Q: What are the starting molecules, and how do they sit together?

The target, aconitate hydratase 2 from Gammaproteobacteria, possibly a single domain: MLADYKQHSAERAEKGIPPKPLTAEQVAQLVKLLQSAVPEEGDLLLQLLTHHVPSGVDDAAKIKAEFLDHIAQQKADSPLITREEAVRLLGTMQGDITYSH

The starting 68-residue minibinder: MSLEELIEKLRRILRESPEVYAAVRDPKTGIVNWYAFARNDFRGAVRLLRKALRKGYEPLVYNPNLDQ

In silico complex, binder last:
Amino acid sequence: MLADYKQHSAERAEKGIPPKPLTAEQVAQLVKLLQSAVPEEGDLLLQLLTHHVPSGVDDAAKIKAEFLDHIAQQKADSPLITREEAVRLLGTMQGDITYSH
Amino acid sequence: MSLEELIEKLRRILRESPEVYAAVRDPKTGIVNWYAFARNDFRGAVRLLRKALRKGYEPLVYNPNLDQ
């Protein structure tokens, strides 16, 4: 998924538009990658999870929320996401505007 | 795009689609966040667009059924 995403992102950037949000299937692949013992390109994986999954009523958002909830309840684990960060990210999924860093 | 133009695009999309996406770009950082609204949450989508413009962000309304 990452190679296809990078190509998609580059094509959209040539047109001056943002990449499309991740689909539910892409988020399912993303959370599997985030649970790897040694995830490759961890910063990109976190960026995608944080910013490129739509907040609100969406199948992709459901998969993200279930994953984060499982980490928060210690039912899943990721070397990149603490329980505290999972709770914080869940809080951002209410559809409010999030300040960037 | 003005708030009125964004609302009109939002309305047009929701007449043909059960859902709509919005992207909000922070011009200082370039970070984009995506939001999804169902047809029955038109007011929520308008609130997001108004708030984004008020805060100086760059909103875009996106039709999930078109590549635009």

A: The binder has no reliable placement on the target. All structures and binding effects here are computed, not measured. Each design edits the baseline, the best binder so far.

Q: Would V32T/N33E, on the binder's second strand, hurt predicted binding?

A: No, likely no real effect. The pose remains uncertain, and the baseline stays.

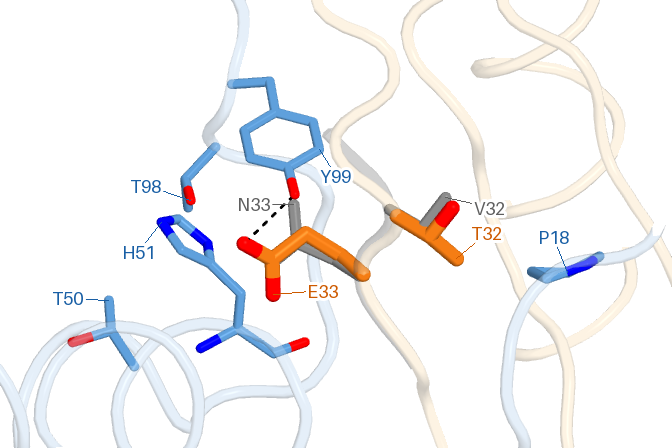
V32T/N33E near target Pro18, Thr50 and His51, with old side chains gray, new ones orange and target residues blue. These views use one predicted model apiece and draw its polar contacts as dashes; a bond that most other predictions lack is treated as absent in the text.

Q: Would you expect I31L/W34V/Y62E, on the second and third strands, to loosen the hold?

A: Yes, it is predicted to loosen. Two aromatic rings go, but without a dependable pose the cause is unclear.

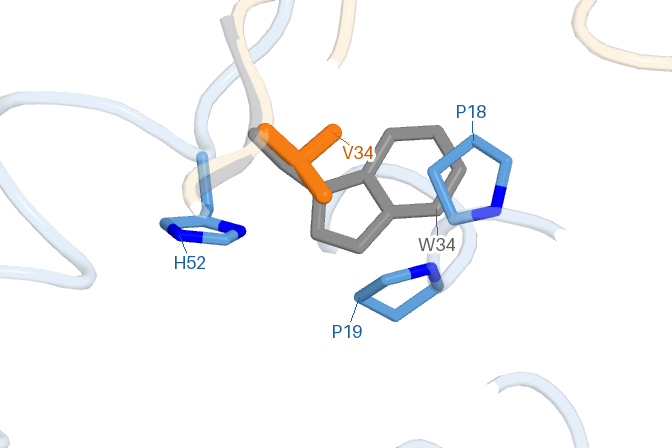
Overlay of W34V near target Pro18, Pro19 and His52.

Q: Does E19I/D26E/L48M, in the first strand and second helix, weaken modelled binding?

A: No, predicted binding is about unchanged. The pose is still unsettled, so the starting design remains the baseline.

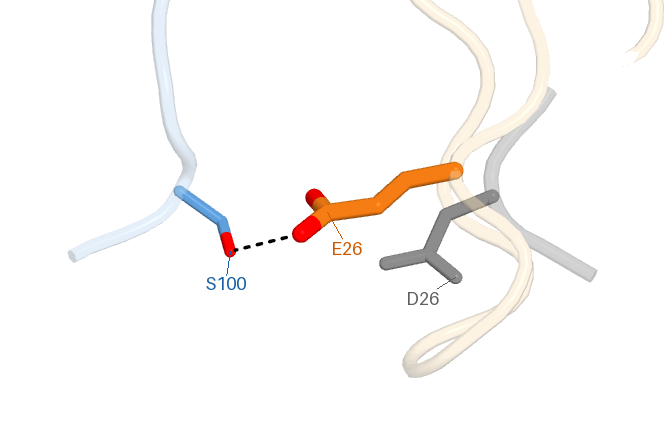
D26E near target Ser100.

Q: Is V32T/L60D/L66N, which makes three hydrophobic residues polar, expected to be a stronger binder?

A: Yes, it is predicted stronger and becomes the baseline. A pose emerges: Thr32 grazes target His51, Asn66 makes a backbone hydrogen bond with target Lys20, and Asp60 has no lasting contact. No single edit can take the credit.

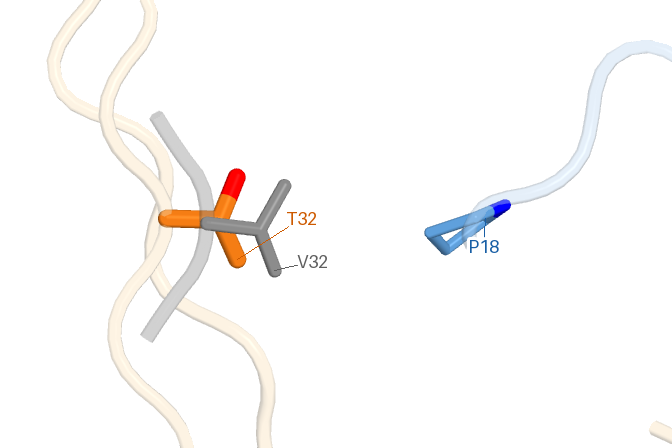
V32T near target Pro18.

Q: Binder Val24 rests on target Ile97, and Tyr62 on target Pro18. Ala36 lies against target Asp58 and pairs backbones with target Ser55. Is computed binding better or worse after V24I/A36P/Y62Q?

A: Much worse, by prediction, and the pose becomes uncertain. Proline lacks a backbone NH and may disrupt that pairing.

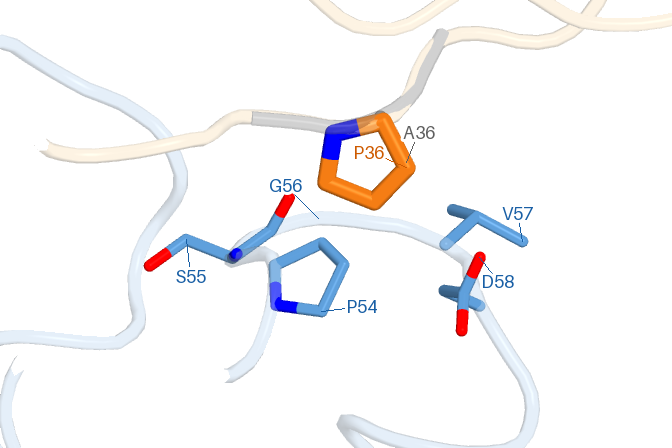
Overlay of A36P near target Ser55, Val57 and Asp58.

Q: Binder Pro59 and Asn63 make no stable target contact. Is P59A/N63L predicted to bind weaker or stronger than the baseline?

A: Weaker, most likely. Neither replacement engages the target. Binder Tyr21 and Tyr35 gain hydrogen bonds to target Asp58 and Asp96, while Asn66 loses its bond to target Lys20. These shifts offer no clear explanation.

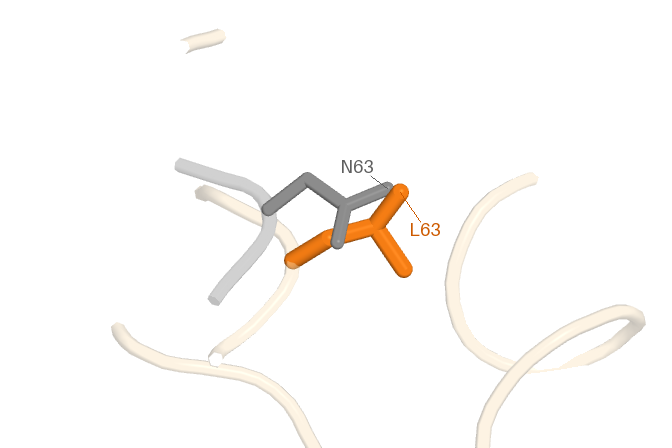
N63L, with no target residue close enough to draw.

Q: Binder Tyr21 lies on target Pro21 and Pro54, Asp26 brushes target Ser100 and His101, and Ala36 pairs with target Ser55. Would Y21N/D26M/A36I hurt?

A: Yes, it's predicted to hurt badly, leaving no trustworthy pose. Losing a ring against the prolines and crowding the backbone pairing are both plausible causes.

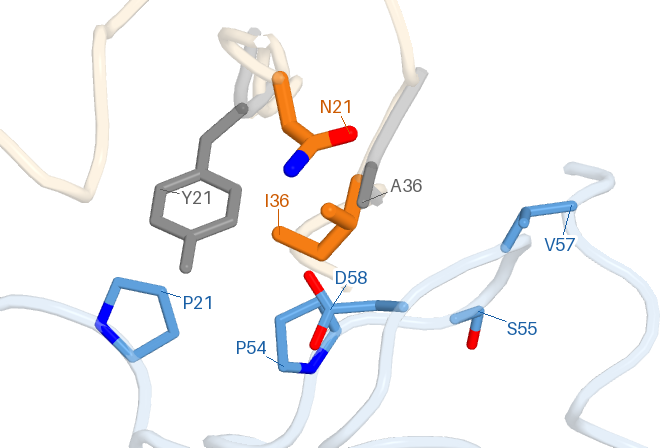
Overlay of Y21N/A36I near target Pro21, Pro54 and Ser55.

Q: Binder Glu58 and Asn65 have no persistent target partner. Would you expect E58N/N65Y to loosen the hold?

A: Yes, it is expected to loosen. The new residues find no partners either, but binder Tyr35 leaves target Gly95, and Lys51 loses a salt bridge to target Asp96. The effect seems indirect.

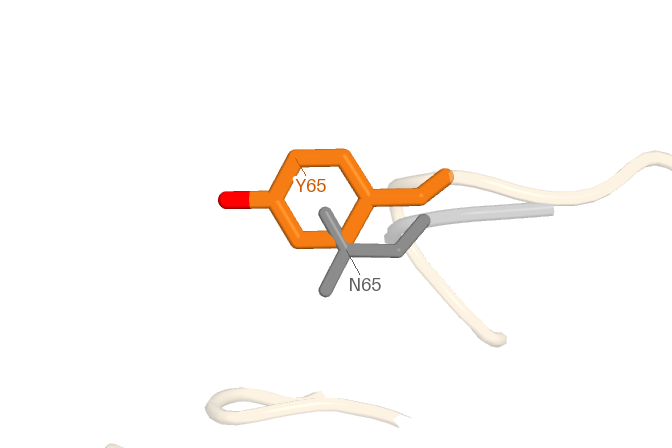
N65Y, with no target residue within drawing range.

Q: Binder Ile31 sits against target His51, and Asn66 hydrogen-bonds with target Lys20. Does I31D/N66Y weaken modelled binding?

A: Yes, it is predicted weaker, with an uncertain pose. Aspartate may be a poor substitute for a nonpolar surface against the histidine ring.

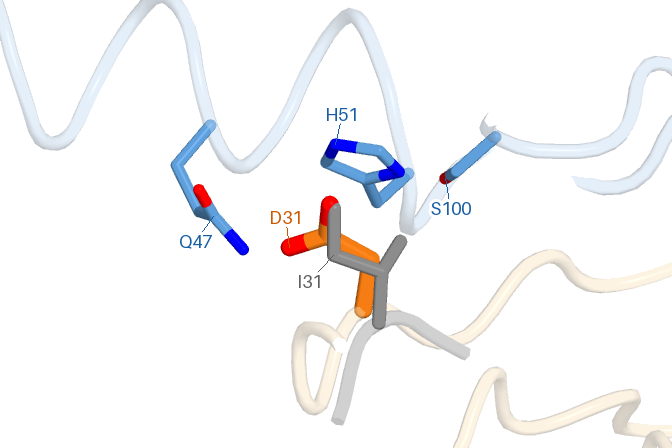
I31D near target Gln47, His51 and Ser100.

Q: Binder Trp34 covers target Pro18, Pro21 and Pro54 and pairs backbones with Ser55. Binder Tyr57 meets target Ile97 and Ser100, and Asp26 skims Ser100 and His101. Is D26H/W34M/Y57S expected to be stronger?

A: No, it is predicted far weaker and loses its defined pose. Methionine and serine probably cannot replace the broad packing surfaces of two aromatics.

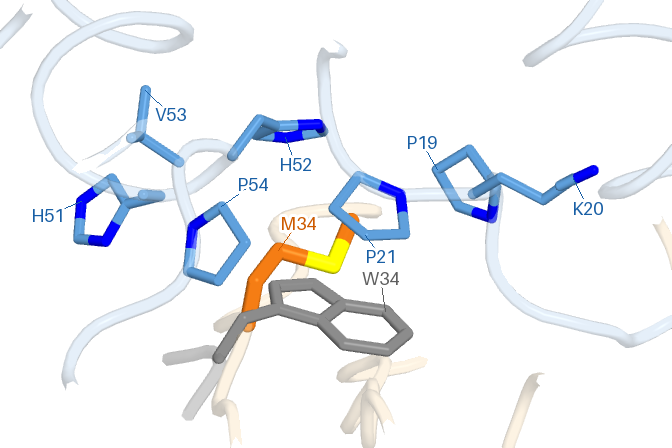
W34M near target Pro21, His52 and Pro54.

Q: Binder Glu4, in the first helix, has no regular target contact, and Thr32 grazes target His51. Is computed binding better or worse after E4R/T32V?

A: Worse, the prediction says. Val32 grazes the same histidine and Arg4 finds no partner, so contacts don't explain it.

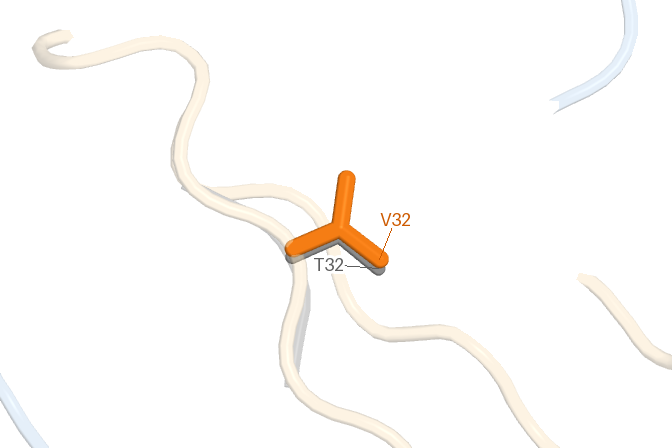
T32V, with no target residue drawn.

Q: Binder Glu19 lies near the like-charged target Asp58, and Leu48 touches target Ile97. Is E19N/L48F expected to bind weaker or stronger than the baseline?

A: Much stronger, most likely, and it becomes the baseline. Asn19 has no lasting contact, while Phe48 keeps touching Ile97. Binder Tyr35 gains a hydrogen bond to target Ser100, and Asp67 a salt bridge to target Lys20. Less repulsion and fuller packing may both contribute.

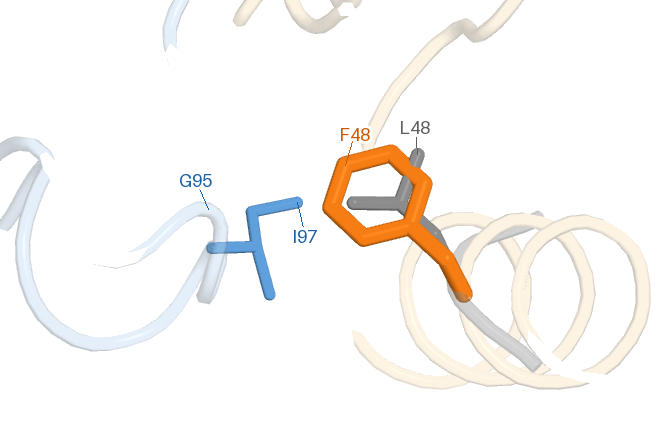
L48F near target Gly95 and Ile97.

Q: Binder Thr32, Phe48 and Asn66 meet target His51, Ile97 and Lys20, respectively. Would reverting them with T32V/F48L/N66L hurt?

A: Yes, it's predicted to hurt greatly. All three make only glancing contact, and binder Tyr35 loses its bond to target Ser100. That suggests Phe48 and Asn66 matter, without separating them.

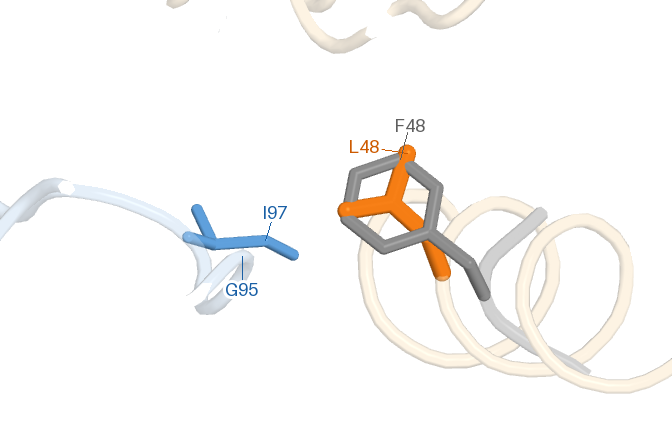
F48L near target Gly95 and Ile97.

Q: Binder Ala36 pairs with target Ser55, Phe48 rests on target Ile97, and terminal Gln68 has no firm contact. Would you expect A36I/F48Y/Q68D to loosen the hold?

A: Yes, sharply in the prediction, and the pose is no longer reliable. Bulk at 36 is again a suspect, though tyrosine's hydroxyl may also suit the nonpolar patch poorly.

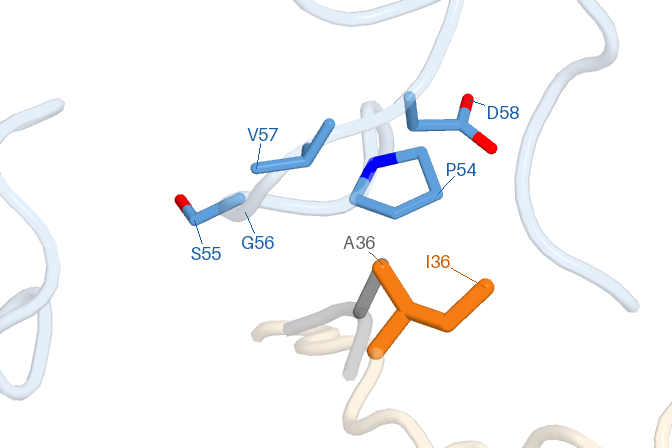
A36I near target Pro54, Ser55 and Asp58.

Q: Binder Asn33 hydrogen-bonds to target His51, while Glu58 lacks a target partner. Does N33E/E58N weaken modelled binding?

A: Yes, it is predicted weaker. Glu33 keeps the bond and Asn58 remains unengaged, but binder Asp67 loses its salt bridge to target Lys20, perhaps accounting for the decline.

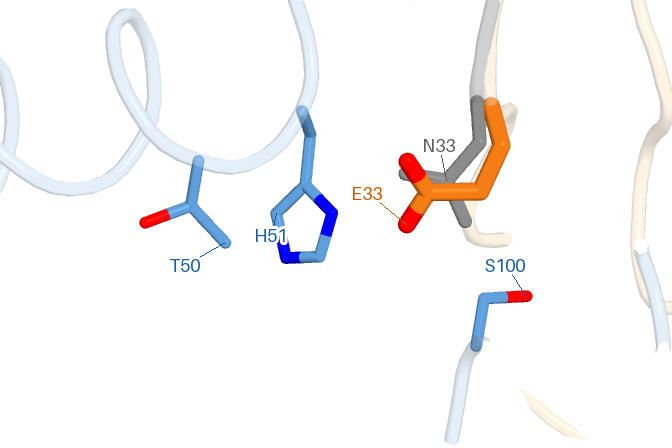
N33E near target Thr50, His51 and Ser100.

Q: Binder Ala36, Phe48 and Tyr62 contact target Ser55 and Asp58, Ile97, and Pro18, respectively. Is A36V/F48T/Y62Q expected to be stronger?

A: No, it is predicted much weaker, in a different pose. Val36 keeps the backbone pairing but now meets target Pro21, His52 and Pro54. Gln62 still touches Pro18, while Thr48 loses Ile97. Extra bulk at 36 and too little at 48 could both be responsible.

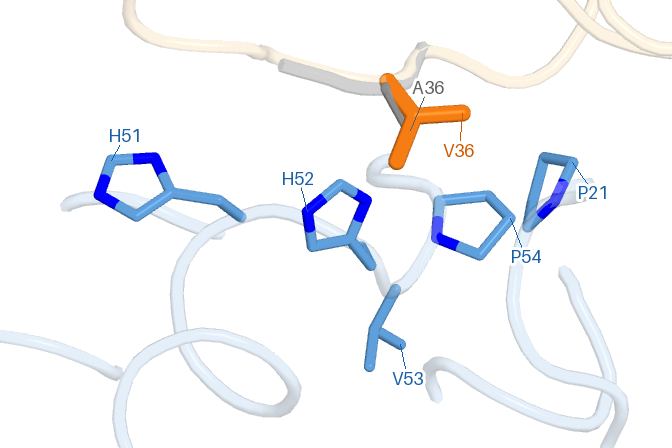
Overlay of A36V near target Pro21, His52 and Pro54.

Q: Binder Lys51 forms a salt bridge with target Asp96, leans on Ile97 and hydrogen-bonds to Thr98. Binder Gln68 has no firm contact. Is computed binding better or worse after K51E/Q68M?

A: Better, by prediction, making this the baseline. Glu51 only brushes Ile97, but Met68 lies against target Lys20 and makes a backbone hydrogen bond with target Arg12. Binder Tyr21 gains a bond to target Asp58, while Asn66 loses its own to Lys20. The newly anchored tail may outweigh the losses.

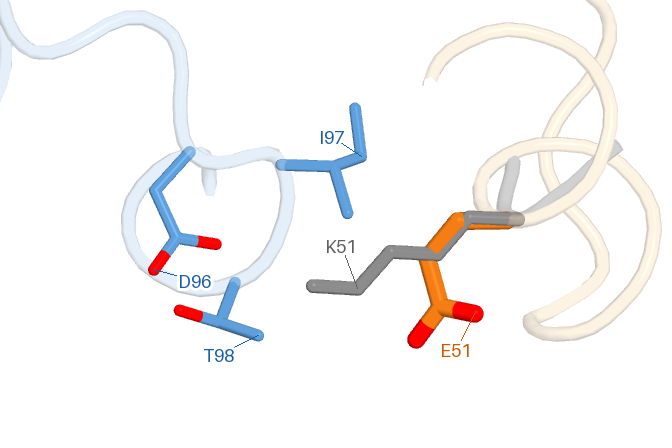
K51E near target Asp96, Ile97 and Thr98.

Q: Binder Tyr21 lies against target Pro21, Pro54 and Asp58, hydrogen-bonding to the last, and Asp26 skims target His101. Is Y21K/D26T predicted to bind weaker or stronger than the baseline?

A: Far weaker, most likely. Lys21 keeps Pro54 and forms a salt bridge with Asp58 but loses Pro21. Binder Thr26, Val24, Asn33 and Tyr35 all engage His101, while Met68 loses its bond to target Arg12. The new contacts apparently cannot make up for the ring and the tail's bond.

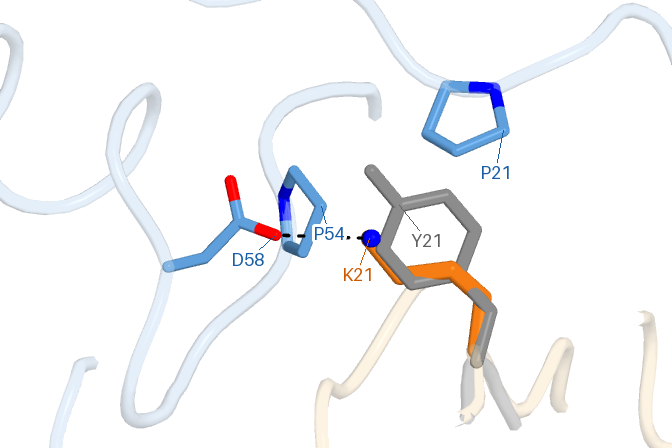
Y21K near target Pro21, Pro54 and Asp58.

Q: Which design is best overall?

A: The one carrying V32T/L60D/L66N, E19N/L48F and K51E/Q68M. It is predicted to bind far better than the start, with a well-defined interface.

Its sequence: MSLEELIEKLRRILRESPNVYAAVRDPKTGITNWYAFARNDFRGAVRFLREALRKGYEPDVYNPNNDM

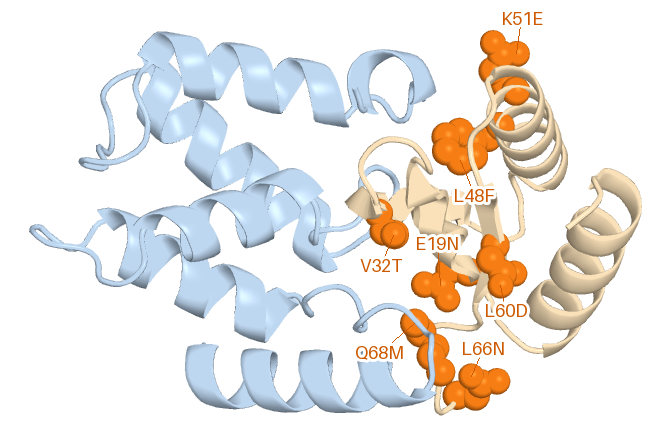
The whole final complex, with the target pale blue, the binder pale orange and side chains changed from the start as orange spheres.

Q: What does this target want from a binder?

A: The predictions favor a strand whose residues 34 and 36 pair backbones with target Ser55 and Val57, with small alanine at 36. They favor aromatics against the target's prolines: Trp34 on Pro18, Pro21 and Pro54, Tyr21 on the latter two, and Tyr62 on Pro18.

Target Ile97 takes a largely hydrophobic cluster of binder Val24, Tyr35, Phe48, Lys55 and Tyr57. Target His51 takes packing from Ile31 and a hydrogen bond from Asn33. In the binder's tail, acidic Asp67 and nonpolar Met68 hold target Lys20, with Met68 also bonding to target Arg12.

The predictions argue against proline or branched side chains at 36, losing the aromatics, smaller or more polar residues at 48, and an acid at 19 beside target Asp58. Since edits always come in groups, these single-position preferences remain inferences.